User: Which surface does this minibinder cover on its target, a DUF3293 domain-containing protein from Pseudoalteromonas?

Target: MQSKANLSRKIDPNLWQLYLEVYFQPLQPLRFATHGMILSLWNPCGKVLCEKENRRLSRFWQGALQRANVPYQLLWGGDKQMQYRELSAYIKCDLTSGYQWAARLNQLGFYYVDNNQLHLYNSGDTAQSDVVADNIVSRLCFVELPKNNLAIQTKNRV

Starting binder: MKKLTLVEYLQQIEDKYPGDQYMKGLITYILVNSELEDDDILTVEELDAYLKKMQKKFDKENGN

Model: The 64-residue binder covers a mostly helical surface, where the target's hydrophobic L49, L57, F60 and W61 lie among its positively charged K52, R56, R59, R67 and R104. Every structure and binding outcome described here is computed, not measured.

User: What happens with V32N and N33F in the binder's second helix?

Model: V32 rests against target L49, while N33 has no stable partner. The pair is predicted to diminish binding, so the starting design remains the current lead. The mutant cannot be placed reliably on the target. Polar asparagine may suit the leucine poorly, though either replacement could be responsible.

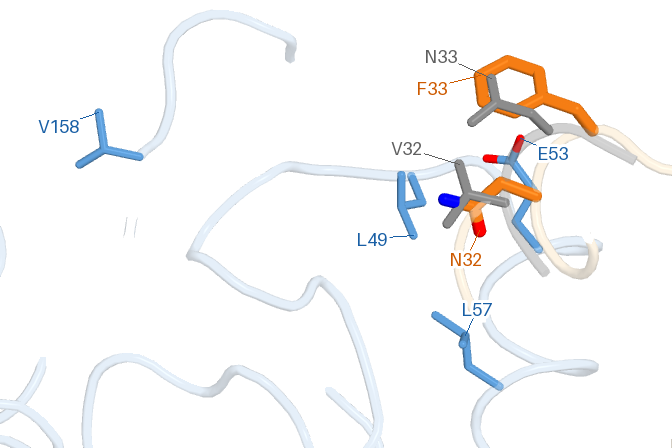
V32N and N33F near target L49, E53 and L57, with old side chains gray, new ones orange and target residues blue. The close-ups each come from a single predicted structure, whose polar contacts are dashed; some don't hold up in repeat predictions, and the text doesn't count them.

User: And E37M, in the binder's loop?

Model: E37 forms a salt bridge with target K52. Methionine is predicted to diminish binding and is dropped. Its contacts are uncertain, but a nonpolar side chain may be a poor match for this charged area.

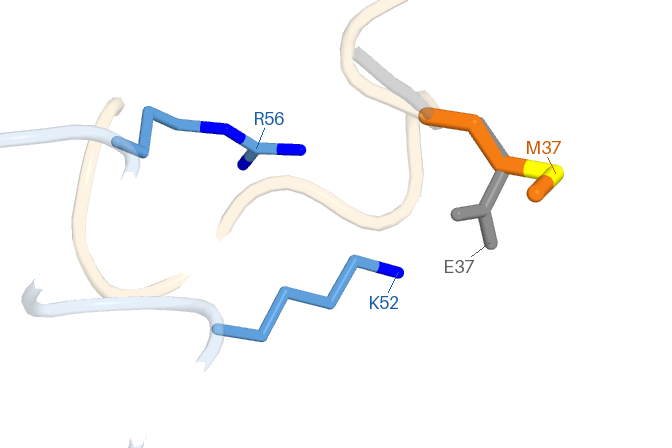
E37M, overlaid on the earlier design's pose, with target K52 and R56.

User: How does L31Y fare?

Model: L31, in the second helix, lies against target R56, L57 and F60, and its backbone hydrogen-bonds to R56. This mutant is also predicted to diminish binding, so leucine stays. No dependable bound arrangement emerges, perhaps because tyrosine is too bulky for the space.

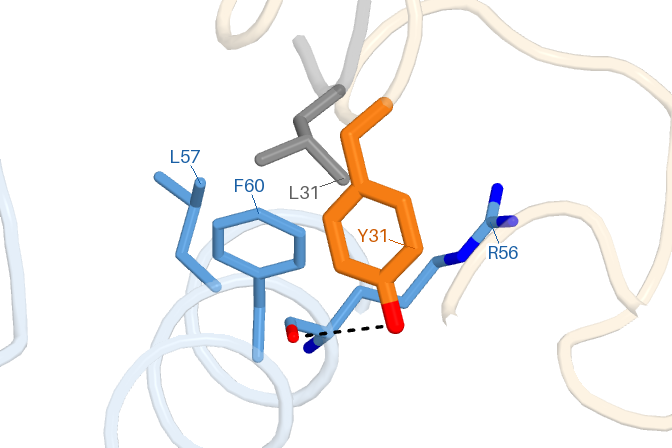
L31Y beside target R56, L57 and F60.

User: What about Q11E with Q21E?

Model: Q11, in the first helix, touches target F60 and R67, hydrogen-bonding to R67 and the F60 backbone. Q21, in the second, has no lasting contact. Predicted binding is about the same, and the current lead stands. E11 keeps both neighbors and forms a salt bridge with R67, possibly offsetting the lost hydrogen bonds.

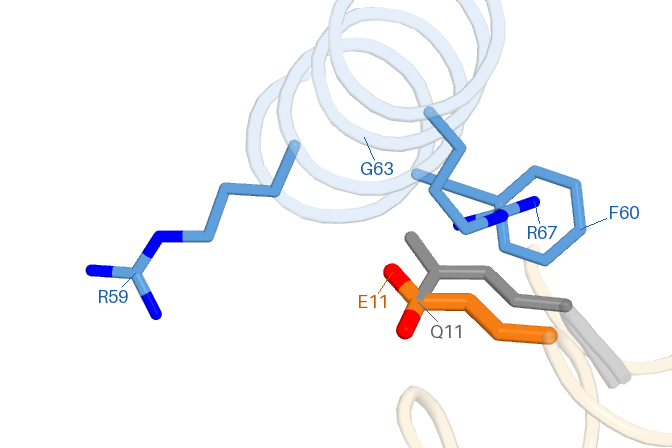
Q11E with target R59, F60, G63 and R67.

User: And Q11I with E37D?

Model: These replace the glutamine bonded to target F60 and R67 and the glutamate paired with target K52. The mutant is predicted to leave binding much as it is and is not kept. I11 meets target F60, G63 and R67, while D37 has no steady partner and binder L36 loses its backbone bond to target R56. Neither the glutamine's hydrogen bonds nor the K52 bridge seems indispensable.

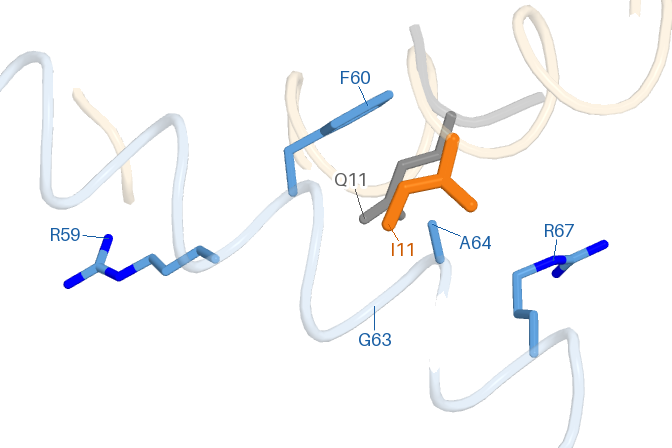
Q11I among target F60, G63, A64 and R67.

User: What does V32H do alone?

Model: Replacing the valine that touches target L49 is predicted to diminish binding, so V32 remains. The mutant's placement is unclear. A compact hydrophobic side chain probably fits here better than a polar ring.

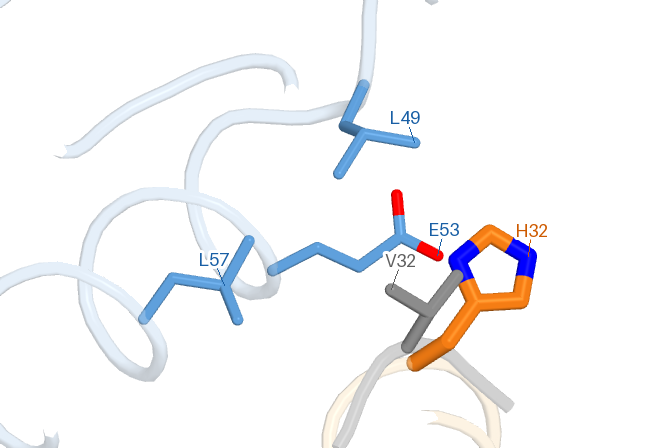
V32H near target L49, E53 and L57.

User: How about E14L with D38Y?

Model: E14, in the first helix, touches target F60 and W61 and pairs with R104. D38, in the loop, forms salt bridges with target R55, R56 and R59. Together the replacements are predicted to diminish binding and are discarded. There is no trustworthy model of the complex, but removing acids that face arginines is a plausible cause.

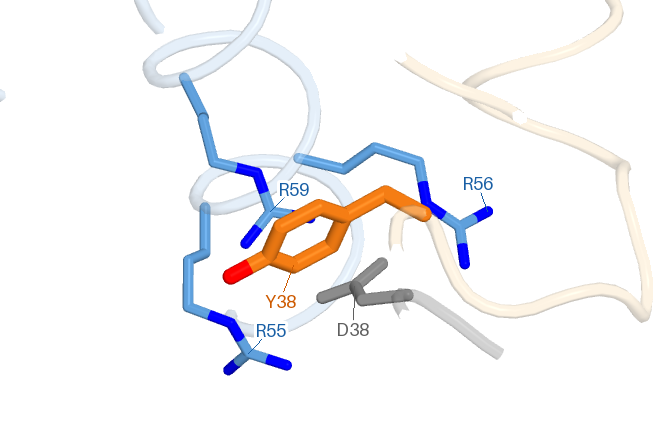
D38Y, overlaid on the earlier design's pose, with target R55, R56 and R59.

User: What about Q11A with K24Q?

Model: Q11 bonds to target F60 and R67. K24, in the second helix, lies along target R104 and N106, hydrogen-bonding to N106 and the A103 backbone. This mutant is predicted to boost binding greatly and becomes the current lead. Both new residues only graze the target, while binder D15 now leans on target R67 and binder V32 reaches target L57. Removing a positive charge beside R104 may help, but neither replacement can be credited alone.

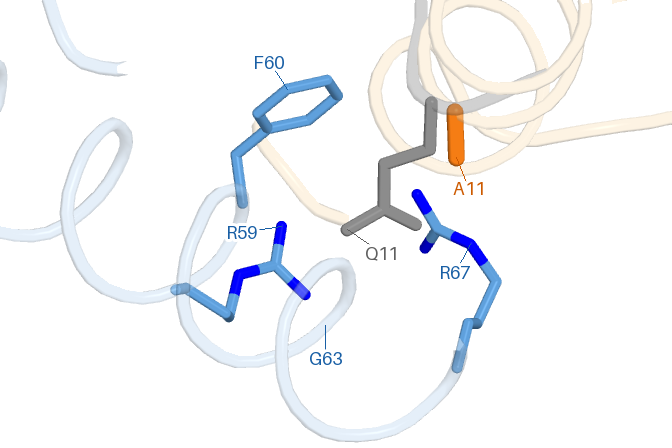
Q11A with target R59, F60, G63 and R67.

User: On that background, what does D38Y do by itself?

Model: Here D38 forms salt bridges with target R56 and R59. Tyrosine is predicted to diminish binding sharply, so aspartate stays. The ring rests on R59 but cannot replace the charge pairing, which suggests that those bridges matter.

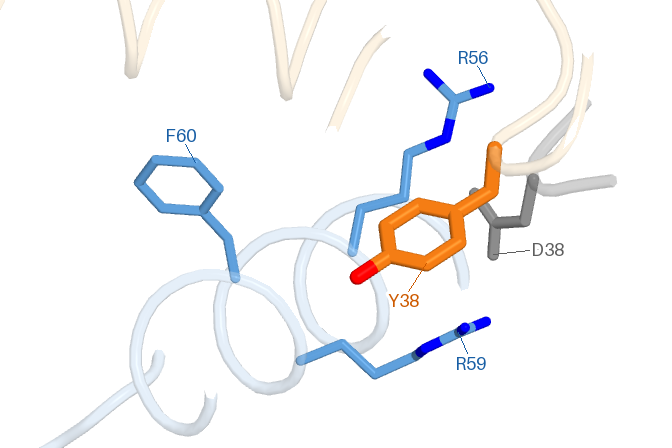
D38Y beside target R56, R59 and F60.

User: And V32P with D38E?

Model: V32 touches target L49 and L57, and D38 pairs with target R56 and R59. The combination, predicted to diminish binding severely, is set aside. Its position on the target is unresolved. Proline may disrupt the helix, and glutamate, though still acidic, may reach too far.

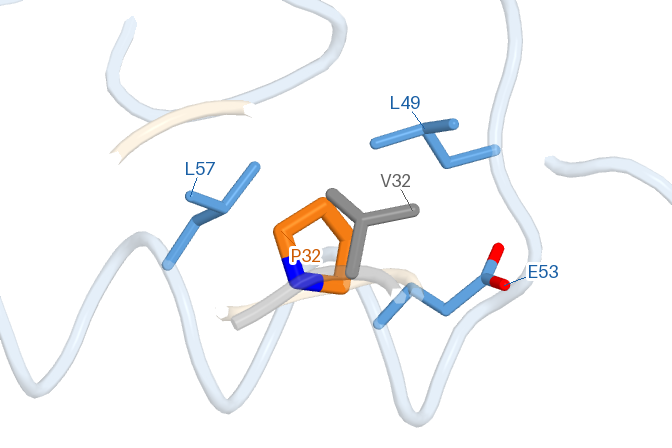
V32P near target L49, E53 and L57.

User: What of V32M with E37R?

Model: V32 sits against target L49 and L57, while E37 pairs with target K52. These replacements are predicted to diminish binding greatly, and neither is kept. M32 retains both leucine contacts, whereas R37 only brushes target R56. Repulsion from the basic surface is a likely contributor, though methionine's size could also matter.

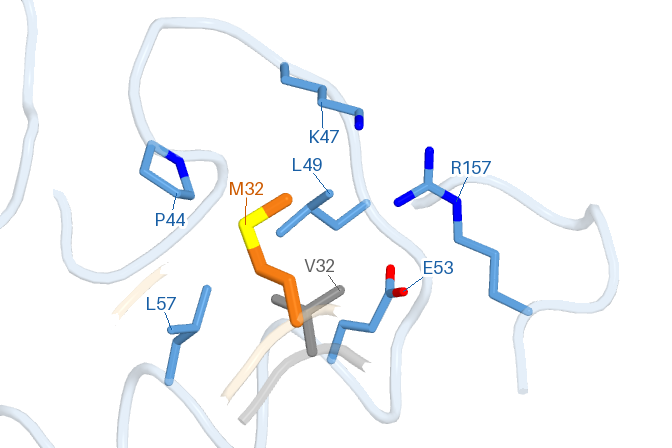
V32M with target P44, L49, E53 and L57.

User: How do L31M and L36V fare?

Model: L31 contacts target R56, L57 and F60, and both it and the loop's L36 bond to R56 through their backbones. The pair is predicted to diminish binding, leaving the current lead in place. All those contacts persist, so they do not explain the loss.

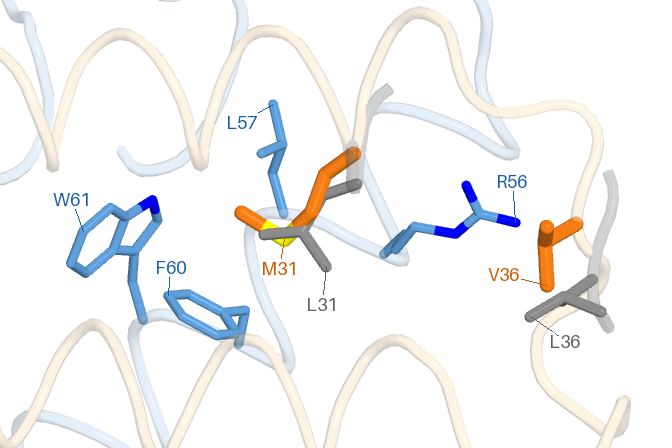
L31M and L36V with target R56, L57, F60 and W61.

User: And Q24I with D38T?

Model: Q24 skims target R104 and N106, and D38 pairs with target R56 and R59. The mutant is predicted to diminish binding and is dropped. I24 settles against target W61 and R104, while T38 touches R56 without a salt bridge. Losing the acid may outweigh any benefit from isoleucine.

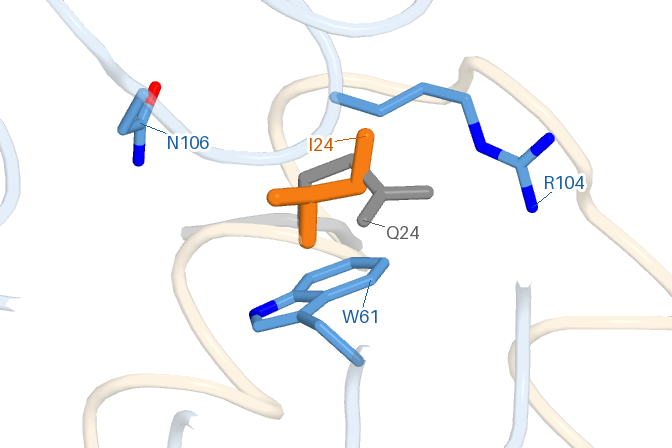
Q24I beside target W61, R104 and N106.

User: What does Q24Y do?

Model: Q24 has only glancing contact with target R104 and N106. Tyrosine is predicted to boost binding greatly and joins A11 in the current lead. Y24 lies against R104, and its backbone hydrogen-bonds to N106. Binder Q21 also gains hydrogen bonds to target N106 and the A103 backbone. An aromatic ring can pair well with arginine's flat, charged group, which may explain the gain.

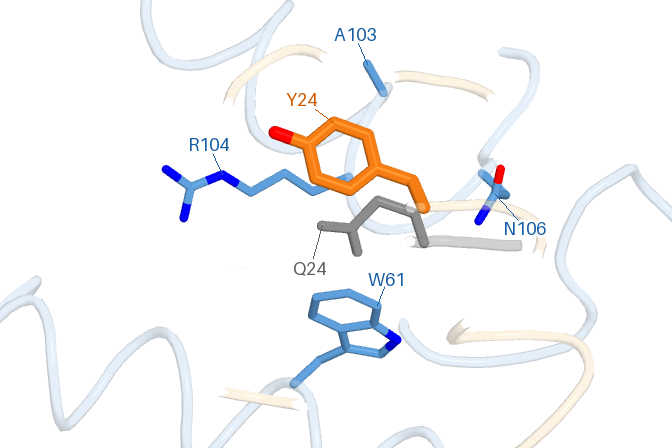
Q24Y with target W61, A103, R104 and N106.

User: What about I30Y?

Model: I30, in the second helix, just grazes target R56. Here tyrosine is predicted to diminish binding, so isoleucine is retained. Y30 finds no stable partner on the target, and so small a contact change offers little explanation.

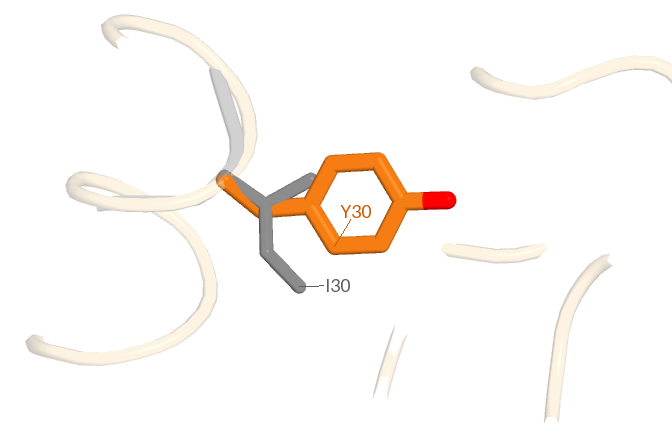
I30Y, with no target residue close enough to be drawn.

User: And E14D with T28N?

Model: E14 touches target W61 and pairs with R104. T28, in the second helix, meets target P44 and hydrogen-bonds to N106. Predicted binding holds about level, and the current lead is unchanged. D14 forms salt bridges with target R67 and R104, and N28 bonds to W61 and the R104 backbone. Binder Q21 and Y24 lose their bonds to N106, so gains and losses may cancel.

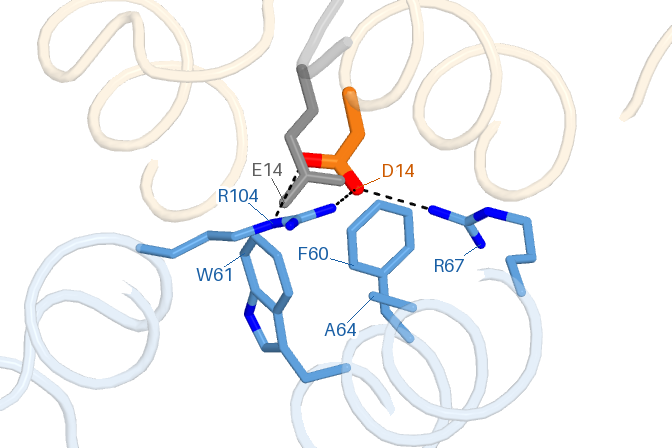
E14D among target F60, W61, R67 and R104.

User: How does E37Q fare?

Model: In the current lead, E37 merely brushes target R56. The replacement is predicted to make little difference to binding, and glutamate stays. Q37 makes the same light contact, suggesting that a neutral polar residue suffices.

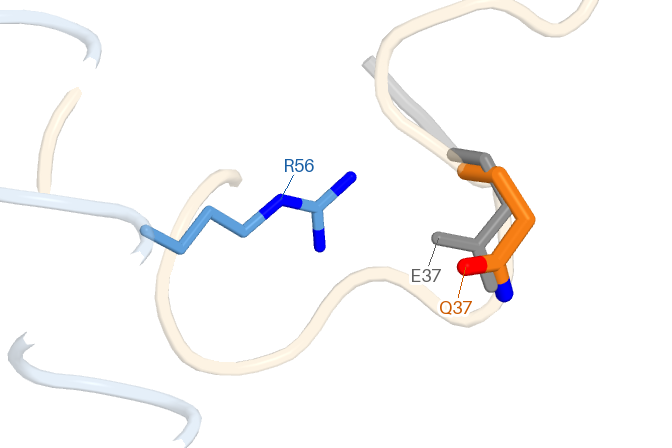
E37Q beside target R56.

User: What about L6F with E14S?

Model: L6, in the first helix, lightly touches target R56, while E14 contacts target W61 and pairs with R104. The two are predicted to boost binding, and both enter the current lead. F6 still only grazes R56. S14 meets target F60 and hydrogen-bonds to R104, which gains a salt bridge from binder D15, although binder Q21 and Y24 lose their bonds to target N106. The smaller serine may let D15 take over the charge pairing, but its effect cannot be separated from that of F6.

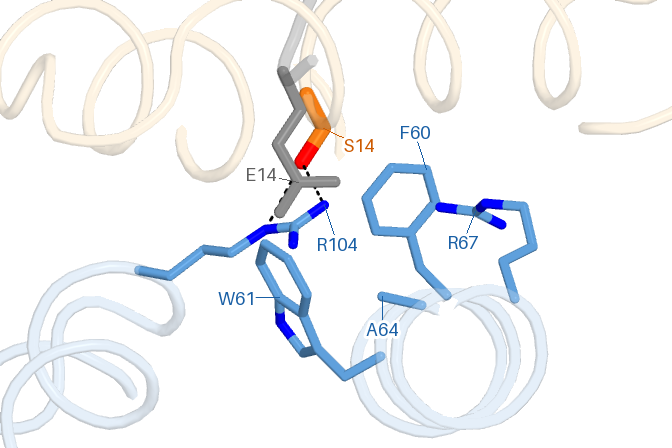
E14S with target F60, W61, R67 and R104.

User: And D15E with I27L?

Model: D15, in the first helix, pairs with target R67 and R104, and I27, in the second, rests on target F60. Binding is predicted to stay about the same, so neither is adopted. E15 keeps only the R67 bridge and binder S14 loses its bond to R104, while L27 touches both F60 and target W61. The added hydrophobic contact may compensate.

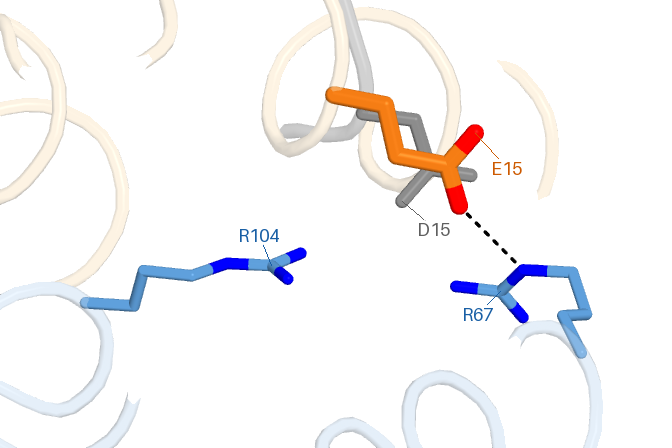
D15E near target R67 and R104.

User: Which design ranks highest overall?

Model: It carries L6F, Q11A, E14S and K24Y, and is predicted to bind far better than the start, with a confidently modelled interface.

Its sequence: MKKLTFVEYLAQISDKYPGDQYMYGLITYILVNSELEDDDILTVEELDAYLKKMQKKFDKENGN

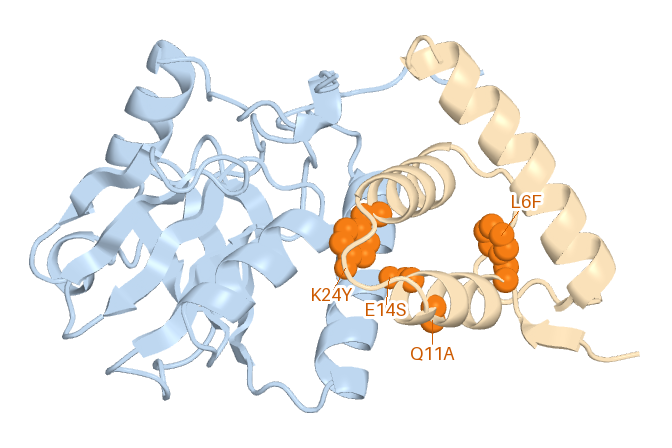
The whole final complex, with the target pale blue, the binder pale orange and side chains that differ from the start as orange spheres.

User: What does this target want from a binder?

Model: The predictions favor a hydrophobic center, with binder V7, L10, A11, I27 and L31 around target F60, and binder V32 against target L49 and L57. Acids flank it: binder D38 pairs with target R56 and R59, and binder D15 with target R67 and R104. Near R104, the predictions favor tyrosine at binder position 24 and accept serine or an acid at 14, while binder Q21 and T28 supply hydrogen bonds. Binder position 37 tolerates an acid or glutamine.

They disfavor tyrosine at binder positions 30, 31 and 38, histidine at 32 and methionine at 37. Arginine at 37 and the other replacements tried at 31, 32 and 38 also look best avoided, although that evidence comes only from paired changes.